The target is a bacterial CoA-binding domain-containing protein.

Target sequence: MTSKKLIEEFLSEKNIAVVGVSGNRKKFGYVIYKELKSKGYNVYPVNPNATNVDGEKCYPSLLALSGKVETAILVITPFAAREVVKDAYIAGIKKIWMQQGSESEEAISYCKEVGIDVIHNECVLMFAEPAAFFHRAHRWVWGVVGKLPQ

Starting antibody Fv, numbered sequentially along each chain: VH: EVQLVQSGAEVKKPGESLKISCKGSGYSNIVLFFGWVRQMPGKGLEWMGDIYLNVGDPTYSEKFKVQVTISADKSISTAYLQWSSLKASDTAMYYCARLELILPGGGSALLGYWGQGTLVTVSS VL: DIVMTQTPLSLSVTPGQPASISCRSSQSLLDDDGDQELHWYLQKPGQSPQLLIYKAKNLNSGVPDRFSGSGSGTDFTLKISRVEAEDVGVYYCSQTLEDPETFGQGTKVEIK

Predicted structure:
Amino acid sequence: MTSKKLIEEFLSEKNIAVVGVSGNRKKFGYVIYKELKSKGYNVYPVNPNATNVDGEKCYPSLLALSGKVETAILVITPFAAREVVKDAYIAGIKKIWMQQGSESEEAISYCKEVGIDVIHNECVLMFAEPAAFFHRAHRWVWGVVGKLPQ
Amino acid sequence: EVQLVQSGAEVKKPGESLKISCKGSGYSNIVLFFGWVRQMPGKGLEWMGDIYLNVGDPTYSEKFKVQVTISADKSISTAYLQWSSLKASDTAMYYCARLELILPGGGSALLGYWGQGTLVTVSS
Amino acid sequence: DIVMTQTPLSLSVTPGQPASISCRSSQSLLDDDGDQELHWYLQKPGQSPQLLIYKAKNLNSGVPDRFSGSGSGTDFTLKISRVEAEDVGVYYCSQTLEDPETFGQGTKVEIK
């Protein structure tokens, strides 16, 4: 079970790589890319088979993003994840979110060995929210619990 | 589980406006694409467009983009298809369909769940 | 637009016999992730369409294993190993490689 703290730390980074972004707008990698951009993230799409997504540069690997991001979301096959996590280590990635269906026990074990924090068995879209929404929801909870002055 | 319930059949006259709805329930996923598909009497299926509810960003087939408006209300998980001025040639069955994400490896936007259809009849 | 061409447009089958439907696209449906973006639907009489097969060969949940899909690039096939009465209806192939999504003309399957 991934801790709520790790999820919050992951999503606090505005610069996020998404590995497996397709030019097909109906593939889940593109959907994650699009939604995170709409929520104000600076998203770096990664796909070795594409040079552009929506007219923006698409990177061939995480190695091309060294120094630009410290977080990555993997939306790829479990087989591909085994190699991508090695690139992530070299590129200085500190946190990886293996989107549901991308998990590889080998890749998870590698991340633990080299000190990369891993989120898995969760969908990133369940947790990513605009900052304004988070503040409004938090204030509403305070009001209900009776913390606001009268 | 997942159900798409469309608004009821409509009988309209040329020139009238119309807005039909598709409400999703029984959610097991977080990707909220709603597509609209037209089937003219005795004819095949035609994709009209879709909308990603989380962004509110519709996409249209070129054939339909000036004829209809696709919109949504994410708070009630509902998509809409709207005409400002109906024509007799708009007589058709209109289906909504919702993407169910199919894993692993980042799934595809597939039209896996379909509403029951809304029959729209436009006649003088 | 990607043109999807189905053959035959109509098929009468004796119960228990196999059936085969061909779908040809005007361009390759292979995407940049290595997926064939070709899908098969069945519309039974008086019903909404239902997804049978996605990405050329994968059976949707609840679909009997007498259905199978094959093919790649521009040529795809749906097979029913033994046609049953509940298999009657109109079969459509579709592509989701690019907008607009397009469907084949449909193949009406009937029981003799």
């Amino acid at each position: 079970m991934t801790s709520k703290k790790l999820i919050e730390e992951f999503l606090s980074e505005k610069n996020i790589a998404v590995v497996g972004v397709s030019g097909n707008r109906k593939k889940f990698g593109y959907v994650i890319y699009k939604e995170l951009k709409s929520k104000g993230y600076n998203v770096y799409p990664v796909n070795p088979n594409a040079t552009n997504v929506d007219g923006e540069k698409c990177y061939p690997s995480l190695l091309a993003l060294s120094g630009k991001v410290e977080t990555a979301i993997l939306v790829i096959t479990p087989f591909a994840a085994r190699e991508v996590v090695k690139d992530a280590y070299i590129a200085g990635i500190k946190k990886i979110w293996m989107q549901q269906g991308s998990e590889s026990e080998e890749a998870i074990s590698y991340c633990k060995e080299v000190g990369i924090d891993v989120i898995h068995n969760e969908c990133v879209l369940m947790f990513a929210e605009p900052a304004a929404f988070f503040h409004r929801a938090h204030r509403w909870v305070w009001g209900v619990v009776g913390k606001l002055p009268q | 589980e997942v159900q798409l319930v469309q608004s009821g059949a409509e009988v309209k006259k040329p020139g009238e406006s119309l807005k039909i709805s598709c409400k999703g329930s029984g959610y097991s996923n977080i990707v909220l694409f709603f597509g609209w598909v037209r089937q003219m009497p005795g004819k095949g299926l035609e994709w009209m467009g879709d909308i990603y509810l989380n962004v509110g960003d519709p996409t249209y087939s070129e054939k339909f983009k000036v004829q209809v408006t696709i919109s949504a209300d994410k708070s009630i998980s509902t998509a809409y298809l709207q005409w400002s001025s109906l024509k007799a040639s708009d007589t058709a069955m209109y289906y909504c369909a919702r993407l169910e994400l199919i894993l692993p490896g980042g799934g595809s936007a597939l039209l896996g769940y379909w509403g029951q259809g809304t029959l729209v009849t436009v006649s003088s | 637009d990607i043109v999807m061409t189905q053959t035959p447009l109509s098929l009468s089958v004796t119960p228990g016999q196999p059936a085969s439907i061909s779908c040809r696209s005007s361009q390759s449906l292979l995407d940049d992730d290595g997926d064939q973006e070709l899908h098969w639907y069945l519309q039974k009489p008086g019903q909404s369409p239902q997804l049978l097969i996605y990405k050329a060969k994968n059976l949707n949940s609840g679909v009997p294993d007498r259905f199978s899909g094959s093919g790649s690039g521009t040529d795809f096939t749906l097979k029913i190993s033994r046609v049953e009465a509940e298999d009657v209806g109109v079969y459509y192939c579709s592509q989701t490689l690019e907008d607009p999504e397009t469907f084949g003309q449909g193949t009406k399957v009937e029981i003799k």

Every structure and binding outcome here comes from a computer prediction, and none is measured.

## Candidate 1

Would heavy p.Thr59Ile with light p.Glu37Ala and p.Asp99Phe tighten or loosen the grip? Heavy Thr59 rests against target Arg25, while light Glu37 and Asp99 form salt bridges with target Lys27 and Arg25, respectively.

Prediction: Loosen it greatly, so the starting design remains the parent sequence. The antibody cannot be placed reliably, which leaves the lost charge pairs as only a plausible cause.

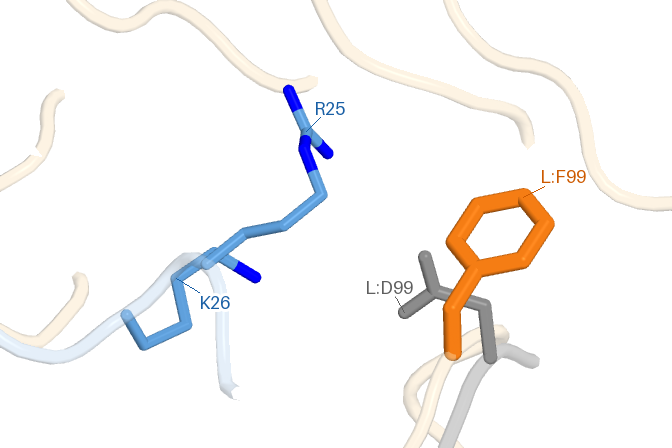
Light p.Asp99Phe beside target Arg25 and Lys26, with the old side chain gray, the new one orange and target residues blue. Only one of the repeated predictions is pictured each time, with dashes for its possible hydrogen bonds; a bond that most other predictions lack is treated as absent in the text.

## Candidate 2

How do heavy p.Tyr52Asp, p.Thr59Ser and p.Gly106Tyr affect the binder? Heavy Tyr52 contacts target Val31 and hydrogen-bonds to target Glu35, heavy Thr59 meets target Arg25, and heavy Gly106 skims target Lys27–Gly29 and Val75.

Prediction: It probably matches the parent sequence, which stays. Heavy Tyr106 settles against target Ile76 and Thr77, perhaps offsetting repulsion between heavy Asp52 and target Glu35.

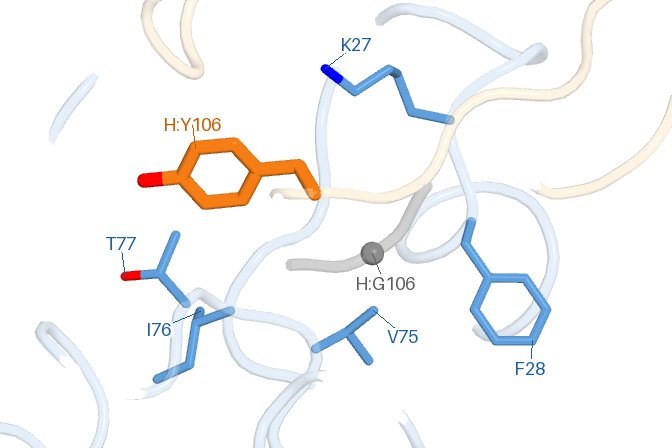
Heavy p.Gly106Tyr with target Phe28, Ile76 and Thr77.

## Candidate 3

What happens to binding with heavy p.Leu99Thr and p.Leu101Val plus light p.Glu101Asp? Heavy Leu99 grazes target Lys26, heavy Leu101 contacts target Phe28, and light Glu101 pairs with target Lys26.

Prediction: Binding stays put, and the mutations are dropped. Neither smaller heavy residue holds a steady contact, but light Asp101 keeps the salt bridge, suggesting that a shorter acid suffices.

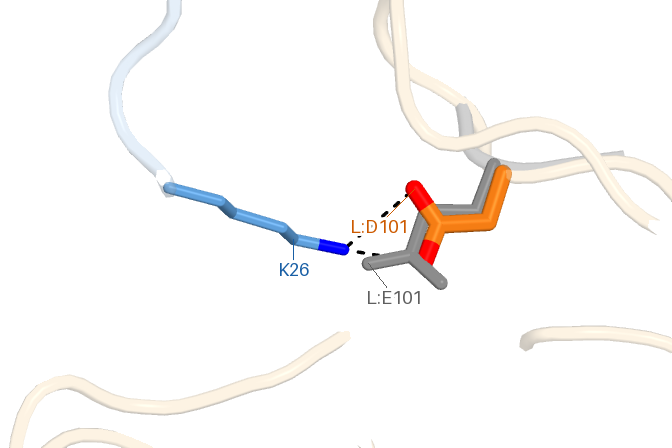
Light p.Glu101Asp with target Lys26.

## Candidate 4

After heavy p.Ser108Thr, how well does the antibody bind? The serine only brushes target Lys26 and Lys27.

Prediction: Probably about as well as before, so the parent sequence stands. Threonine touches those lysines just as lightly, and its extra methyl seems to add little.

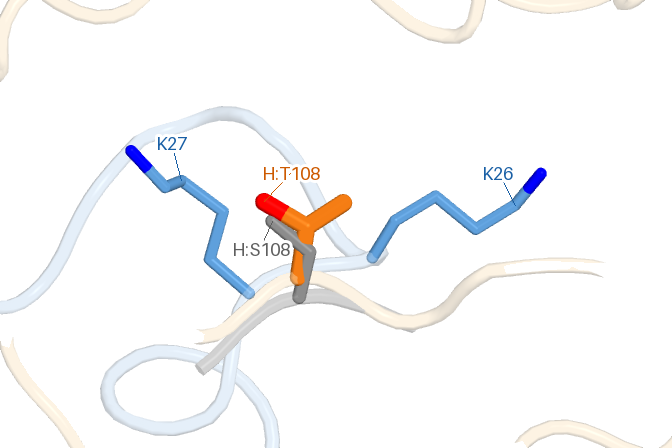
Heavy p.Ser108Thr with target Lys26 and Lys27.

## Candidate 5

Would heavy p.Tyr52Leu tighten or loosen the grip? The tyrosine lies against target Val31 and Glu35, hydrogen-bonding to the latter.

Prediction: Tighten it, making this the parent sequence. Leucine makes only glancing contacts, but heavy Val55 now meets target Lys34 and Glu35, and heavy Phe33 reaches target Arg25. A smaller, uncharged residue may let its neighbors settle closer.

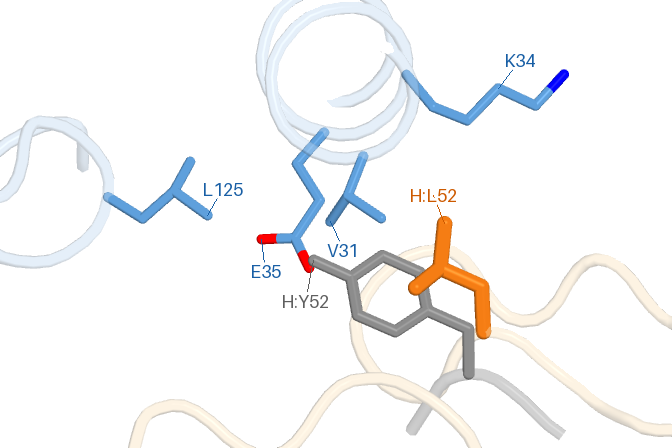
Heavy p.Tyr52Leu with target Val31, Lys34 and Glu35.

## Candidate 6

How does the binder fare with heavy p.Asp50Glu and p.Gly105Arg plus light p.Glu37Arg? Heavy Asp50 pairs with target Arg25 and Lys26, and light Glu37 with target Lys27. Heavy Gly105 skims target Ile76, Thr77 and Gly101.

Prediction: It probably underperforms the parent sequence and is dropped. The antibody shifts, and heavy Arg105 meets target Gly101. Heavy Glu50 pairs only with target Lys26, while light positions 31 and 37 lose their bridges to target Lys27. Extra positive charge may suit this basic loop poorly.

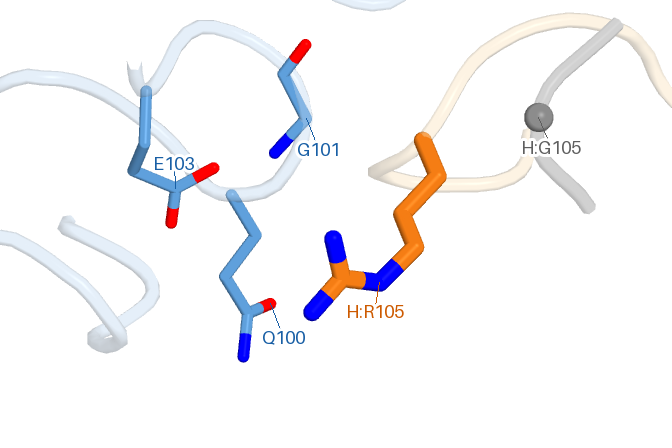
Heavy p.Gly105Arg near target Gln100, Gly101 and Glu103, with the old binder overlaid on the new pose.

## Candidate 7

What do heavy p.Ala109Val and light p.Asp31Ser and p.Glu37Gln do to binding? Heavy Ala109 contacts target Lys26, their backbones hydrogen-bonded, and both light acids pair with target Lys27.

Prediction: Binding holds steady, and nothing carries forward. Valine keeps alanine's contacts. Both salt bridges vanish, but a new hydrogen bond from heavy Ser108 to target Lys27 may compensate.

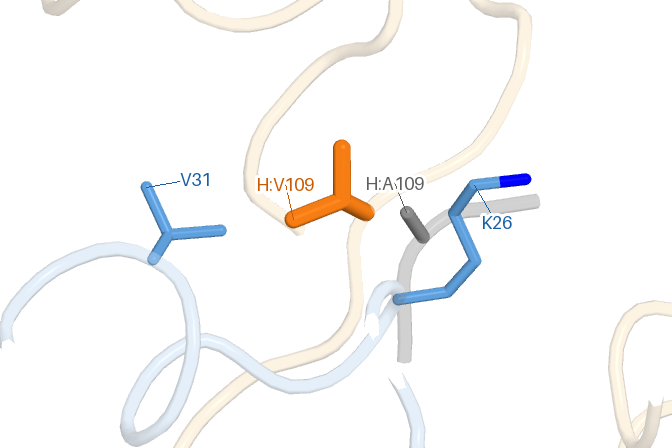
Heavy p.Ala109Val with target Lys26 and Val31.

## Candidate 8

After heavy p.Pro104Phe, p.Gly105Ser and p.Gly106Asp, how well does the antibody bind? Heavy Pro104 and Gly105 brush the surface around target Gly101, while heavy Gly106 has no stable partner.

Prediction: Probably about as well as the parent sequence, which stays. The antibody shifts and none of the new residues makes lasting contact, so this stretch apparently contributes little.

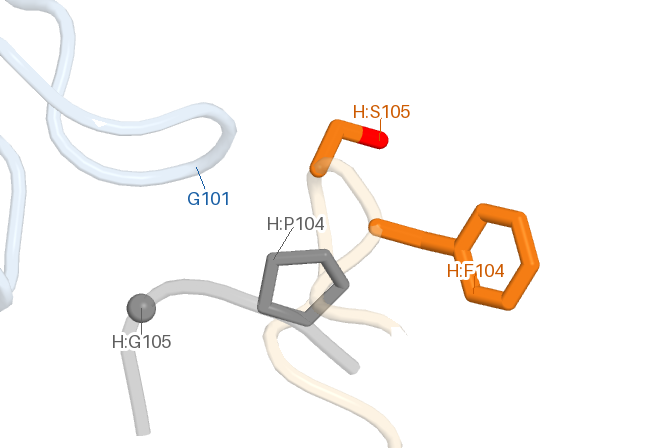
Heavy p.Pro104Phe and p.Gly105Ser near target Gly101, with the old binder overlaid on the new pose.

## Candidate 9

Would heavy p.Leu52Phe with light p.Asp32Gln and p.Asp33Asn tighten or loosen the grip? Heavy Leu52 grazes target Val31, Lys34 and Glu35. Light Asp32 skims target Ser22, Asn47 and Asn49, and light Asp33 pairs with target Lys27.

Prediction: Loosen it, so the parent sequence stands. Heavy Phe52 presses against the helix, heavy Val55 loses target Glu35, and light Asn33 cannot form the salt bridge. Restored bulk, lost charge or both could be responsible.

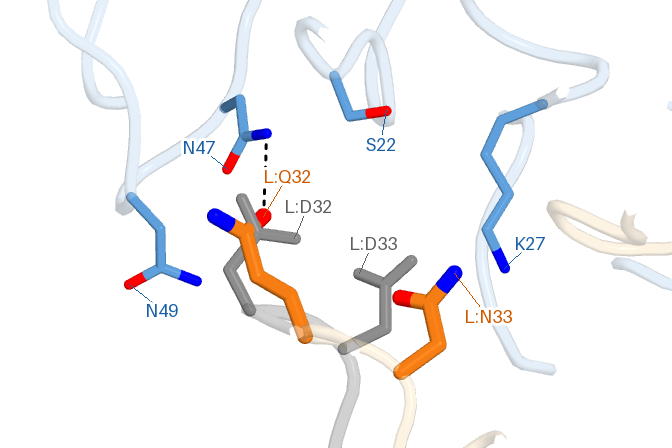
Light p.Asp32Gln and p.Asp33Asn with target Ser22, Lys27, Asn47 and Asn49.

## Candidate 10

How do heavy p.Ile30Thr, p.Leu32Phe and p.Gly107Arg affect the binder? Heavy Ile30 contacts target Cys123, Leu125 and Met126, and heavy Leu32 meets target Phe28 and Val31. Heavy Gly107 shares a backbone hydrogen bond with target Phe28.

Prediction: It probably matches the parent sequence and is set aside. In a shifted pose, heavy Arg107 keeps that bond and reaches target Ile76, possibly balancing reduced hydrophobic contact at the other mutated positions.

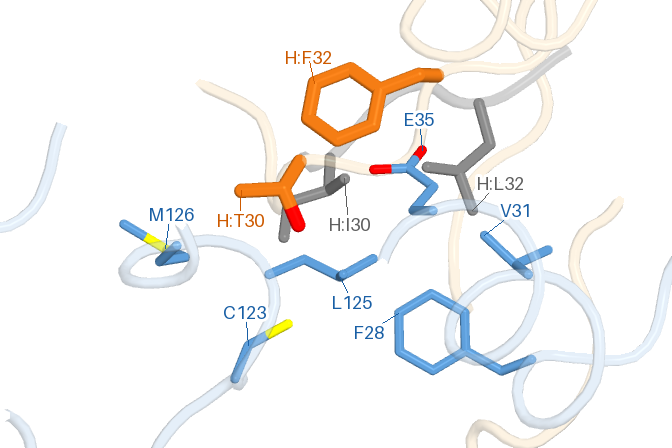
Heavy p.Ile30Thr and p.Leu32Phe with target Phe28, Val31, Leu125 and Met126.

## Candidate 11

What happens to binding with heavy p.Ser108Thr and p.Ala109Phe plus light p.Thr96Asn? Heavy Ser108 brushes target Lys26 and Lys27. Backbone hydrogen bonds join heavy Ala109 to target Lys26 and light Thr96 to target Asn24.

Prediction: Binding increases, and this becomes the parent sequence. Both backbone bonds survive, heavy Phe109 spans target Lys26, Phe28 and Val31, and heavy Thr108 hydrogen-bonds to target Lys27. The ring plausibly helps by covering hydrophobic surface, though its effect is not isolated.

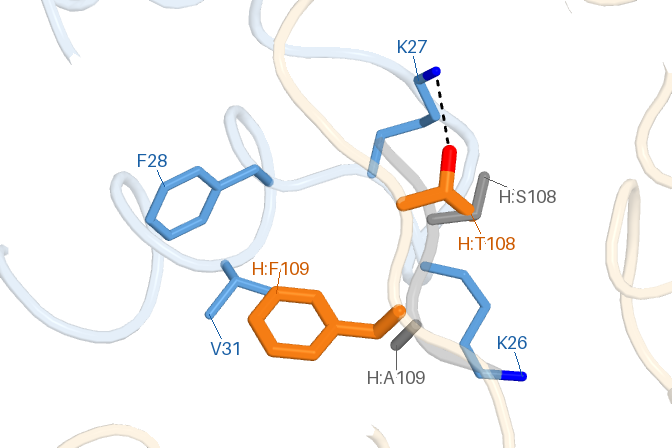
Heavy p.Ala109Phe and p.Ser108Thr with target Lys26, Lys27, Phe28 and Val31.

## Candidate 12

After heavy p.Asp50Tyr and p.Leu52Asp plus light p.Glu37Asp, how well does the antibody bind? Heavy Asp50 pairs with target Arg25 and Lys26, heavy Leu52 contacts target Val31, and light Glu37 pairs with target Lys27.

Prediction: Probably far less well, so the parent sequence stays. Heavy Tyr50 leans on target Lys26 and light Asp37 hydrogen-bonds to target Asn24, but neither forms a salt bridge. Repulsion between heavy Asp52 and target Glu35 likely adds to the cost.

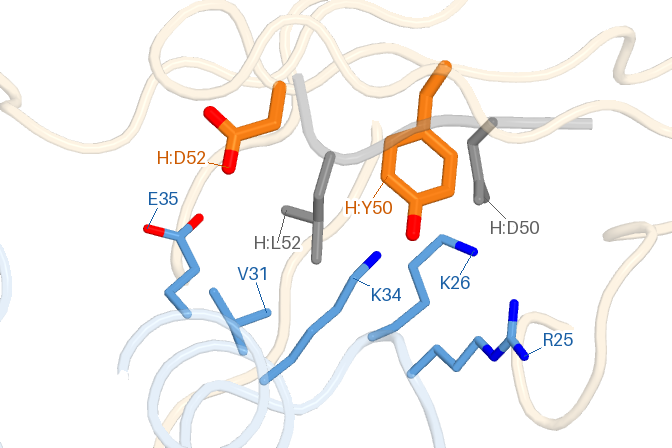
Heavy p.Asp50Tyr and p.Leu52Asp with target Arg25, Lys26, Val31 and Glu35.

## Candidate 13

Would heavy p.Val55Tyr, p.Leu103Thr and p.Phe109Glu tighten or loosen the grip? Heavy Val55 contacts target Lys34 and Glu35, heavy Leu103 meets target Gln100, and heavy Phe109 covers target Lys26, Phe28 and Val31.

Prediction: Loosen it sharply, and the mutations are dropped. The pose shifts, and heavy Tyr55 hydrogen-bonds to the target helix's backbone. Heavy Glu109 retains only its backbone bond, suggesting that a charge is a poor substitute for the ring.

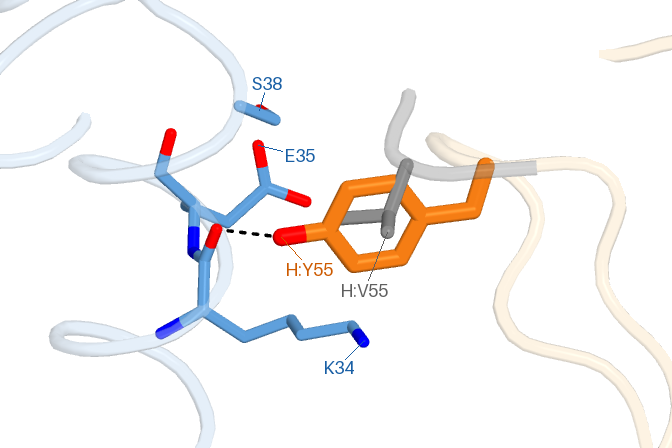
Heavy p.Val55Tyr with target Lys34, Glu35 and Ser38.

## Candidate 14

How does the binder fare with heavy p.Val31Ser? This valine sits against the target's own Val31.

Prediction: It probably underperforms the parent sequence, so valine stays. Serine hydrogen-bonds to target Glu35 instead, which apparently fails to repay the lost hydrophobic contact, perhaps because water competes for such bonds.

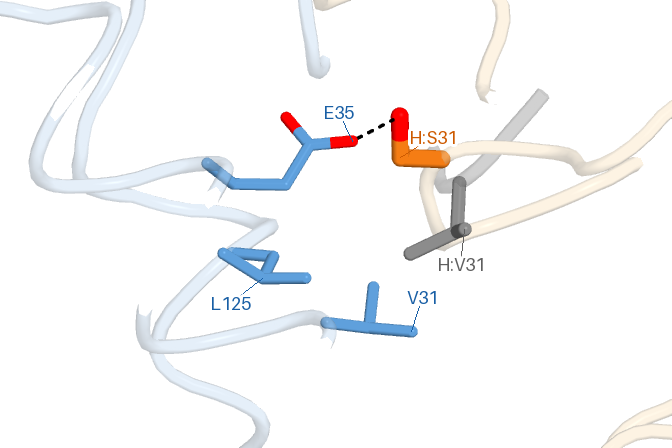
Heavy p.Val31Ser with target Val31, Glu35 and Leu125.

## Candidate 15

What do heavy p.Ile30Leu and p.Gly106Ser plus light p.Asn96Thr do to binding? Heavy Ile30 contacts target Leu125 and Met126, and heavy Gly106 skims target Phe28, Val75 and Ile76. Light Asn96 makes a backbone hydrogen bond to target Asn24.

Prediction: Binding stays put, as does the parent sequence. Heavy Leu30 keeps only target Met126, while heavy Ser106 hydrogen-bonds to target Lys27. Light Thr96 preserves the backbone bond, so the side chain there may matter little.

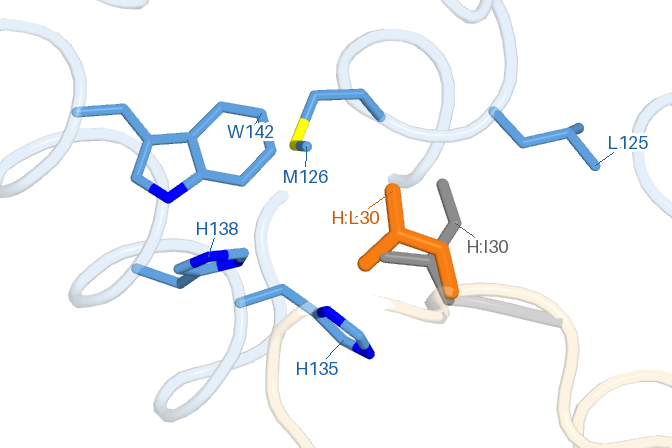
Heavy p.Ile30Leu with target Leu125 and Met126.

## Candidate 16

After heavy p.Leu101Ile and p.Thr108Glu plus light p.Asp99Ser, how well does the antibody bind? Heavy Leu101 meets target Phe28, and heavy Thr108 contacts target Lys26 and hydrogen-bonds to target Lys27. Light Asp99 pairs with target Arg25 and Lys26.

Prediction: Probably much less well, and nothing carries forward. The heavy replacements still touch their partners, but light Ser99 disengages and hydrogen bonds to target Asn24 and Lys27 disappear. This eroded polar network is the likely cause.

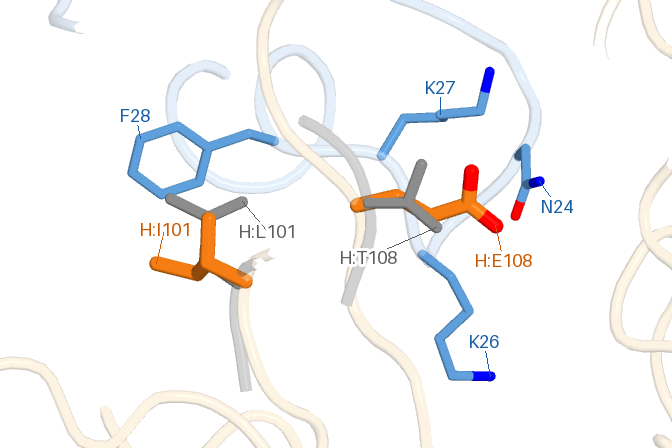
Heavy p.Thr108Glu and p.Leu101Ile with target Asn24, Lys26, Lys27 and Phe28.

## Candidate 17

Would heavy p.Leu103Ser and p.Gly107Arg with light p.Glu37Leu tighten or loosen the grip? Heavy Leu103 contacts target Gln100, heavy Gly107 shares a backbone hydrogen bond with target Phe28, and light Glu37 pairs with target Lys27.

Prediction: Tighten it, and all the mutations are kept. Heavy Arg107 retains the backbone bond, lies along target Val75–Thr77 and hydrogen-bonds to the backbone of target Gly101. That reach may outweigh the lost leucine contact and salt bridge, though no single mutation can take the credit.

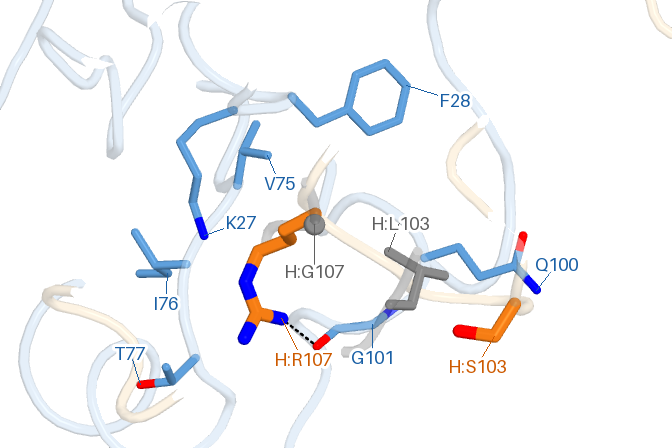
Heavy p.Gly107Arg and p.Leu103Ser with target Phe28, Val75–Thr77, Gln100 and Gly101.

## What this target wants

Candidate 17 is the best design overall, predicted to bind far better than the start. It carries heavy p.Tyr52Leu, p.Leu103Ser, p.Gly107Arg, p.Ser108Thr and p.Ala109Phe, plus light p.Glu37Leu and p.Thr96Asn.

Final sequence: VH: EVQLVQSGAEVKKPGESLKISCKGSGYSNIVLFFGWVRQMPGKGLEWMGDILLNVGDPTYSEKFKVQVTISADKSISTAYLQWSSLKASDTAMYYCARLELISPGGRTFLLGYWGQGTLVTVSS VL: DIVMTQTPLSLSVTPGQPASISCRSSQSLLDDDGDQLLHWYLQKPGQSPQLLIYKAKNLNSGVPDRFSGSGSGTDFTLKISRVEAEDVGVYYCSQNLEDPETFGQGTKVEIK

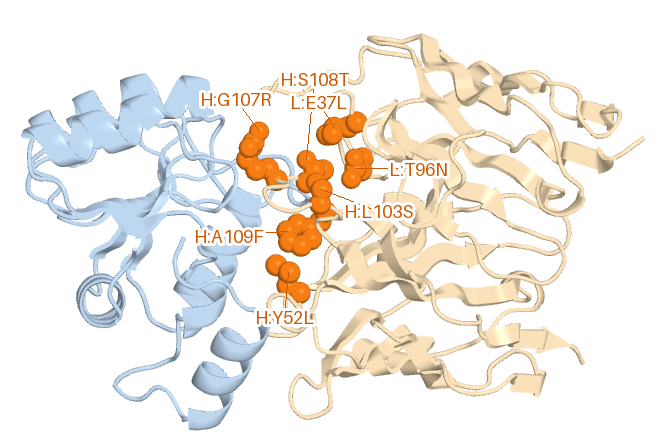
The final complex, with the target pale blue, the binder pale orange and side chains that differ from the start as orange spheres.

The predictions favor acids around the target's Arg25–Lys27 loop, particularly heavy Asp50 and light Asp99, supported by light Asp33 and an acid at light 101. Light Glu37 appears dispensable.

Against the target helix bearing Phe28 and Val31, they favor hydrophobic side chains: valine at heavy 31, leucine at heavy 52 and phenylalanine at heavy 109. Backbone hydrogen bonds anchor heavy 107 and 109, with a long arginine at 107 and a hydrogen-bonding threonine at 108 extending the interface.

They discourage serine at heavy 31, aromatic bulk at heavy 52, acids at heavy 52 or 109, and replacing heavy Asp50 or light Asp99. Of these preferences, only valine over serine at heavy 31 and leucine over tyrosine at heavy 52 rest on single mutations. The others are inferred from combinations.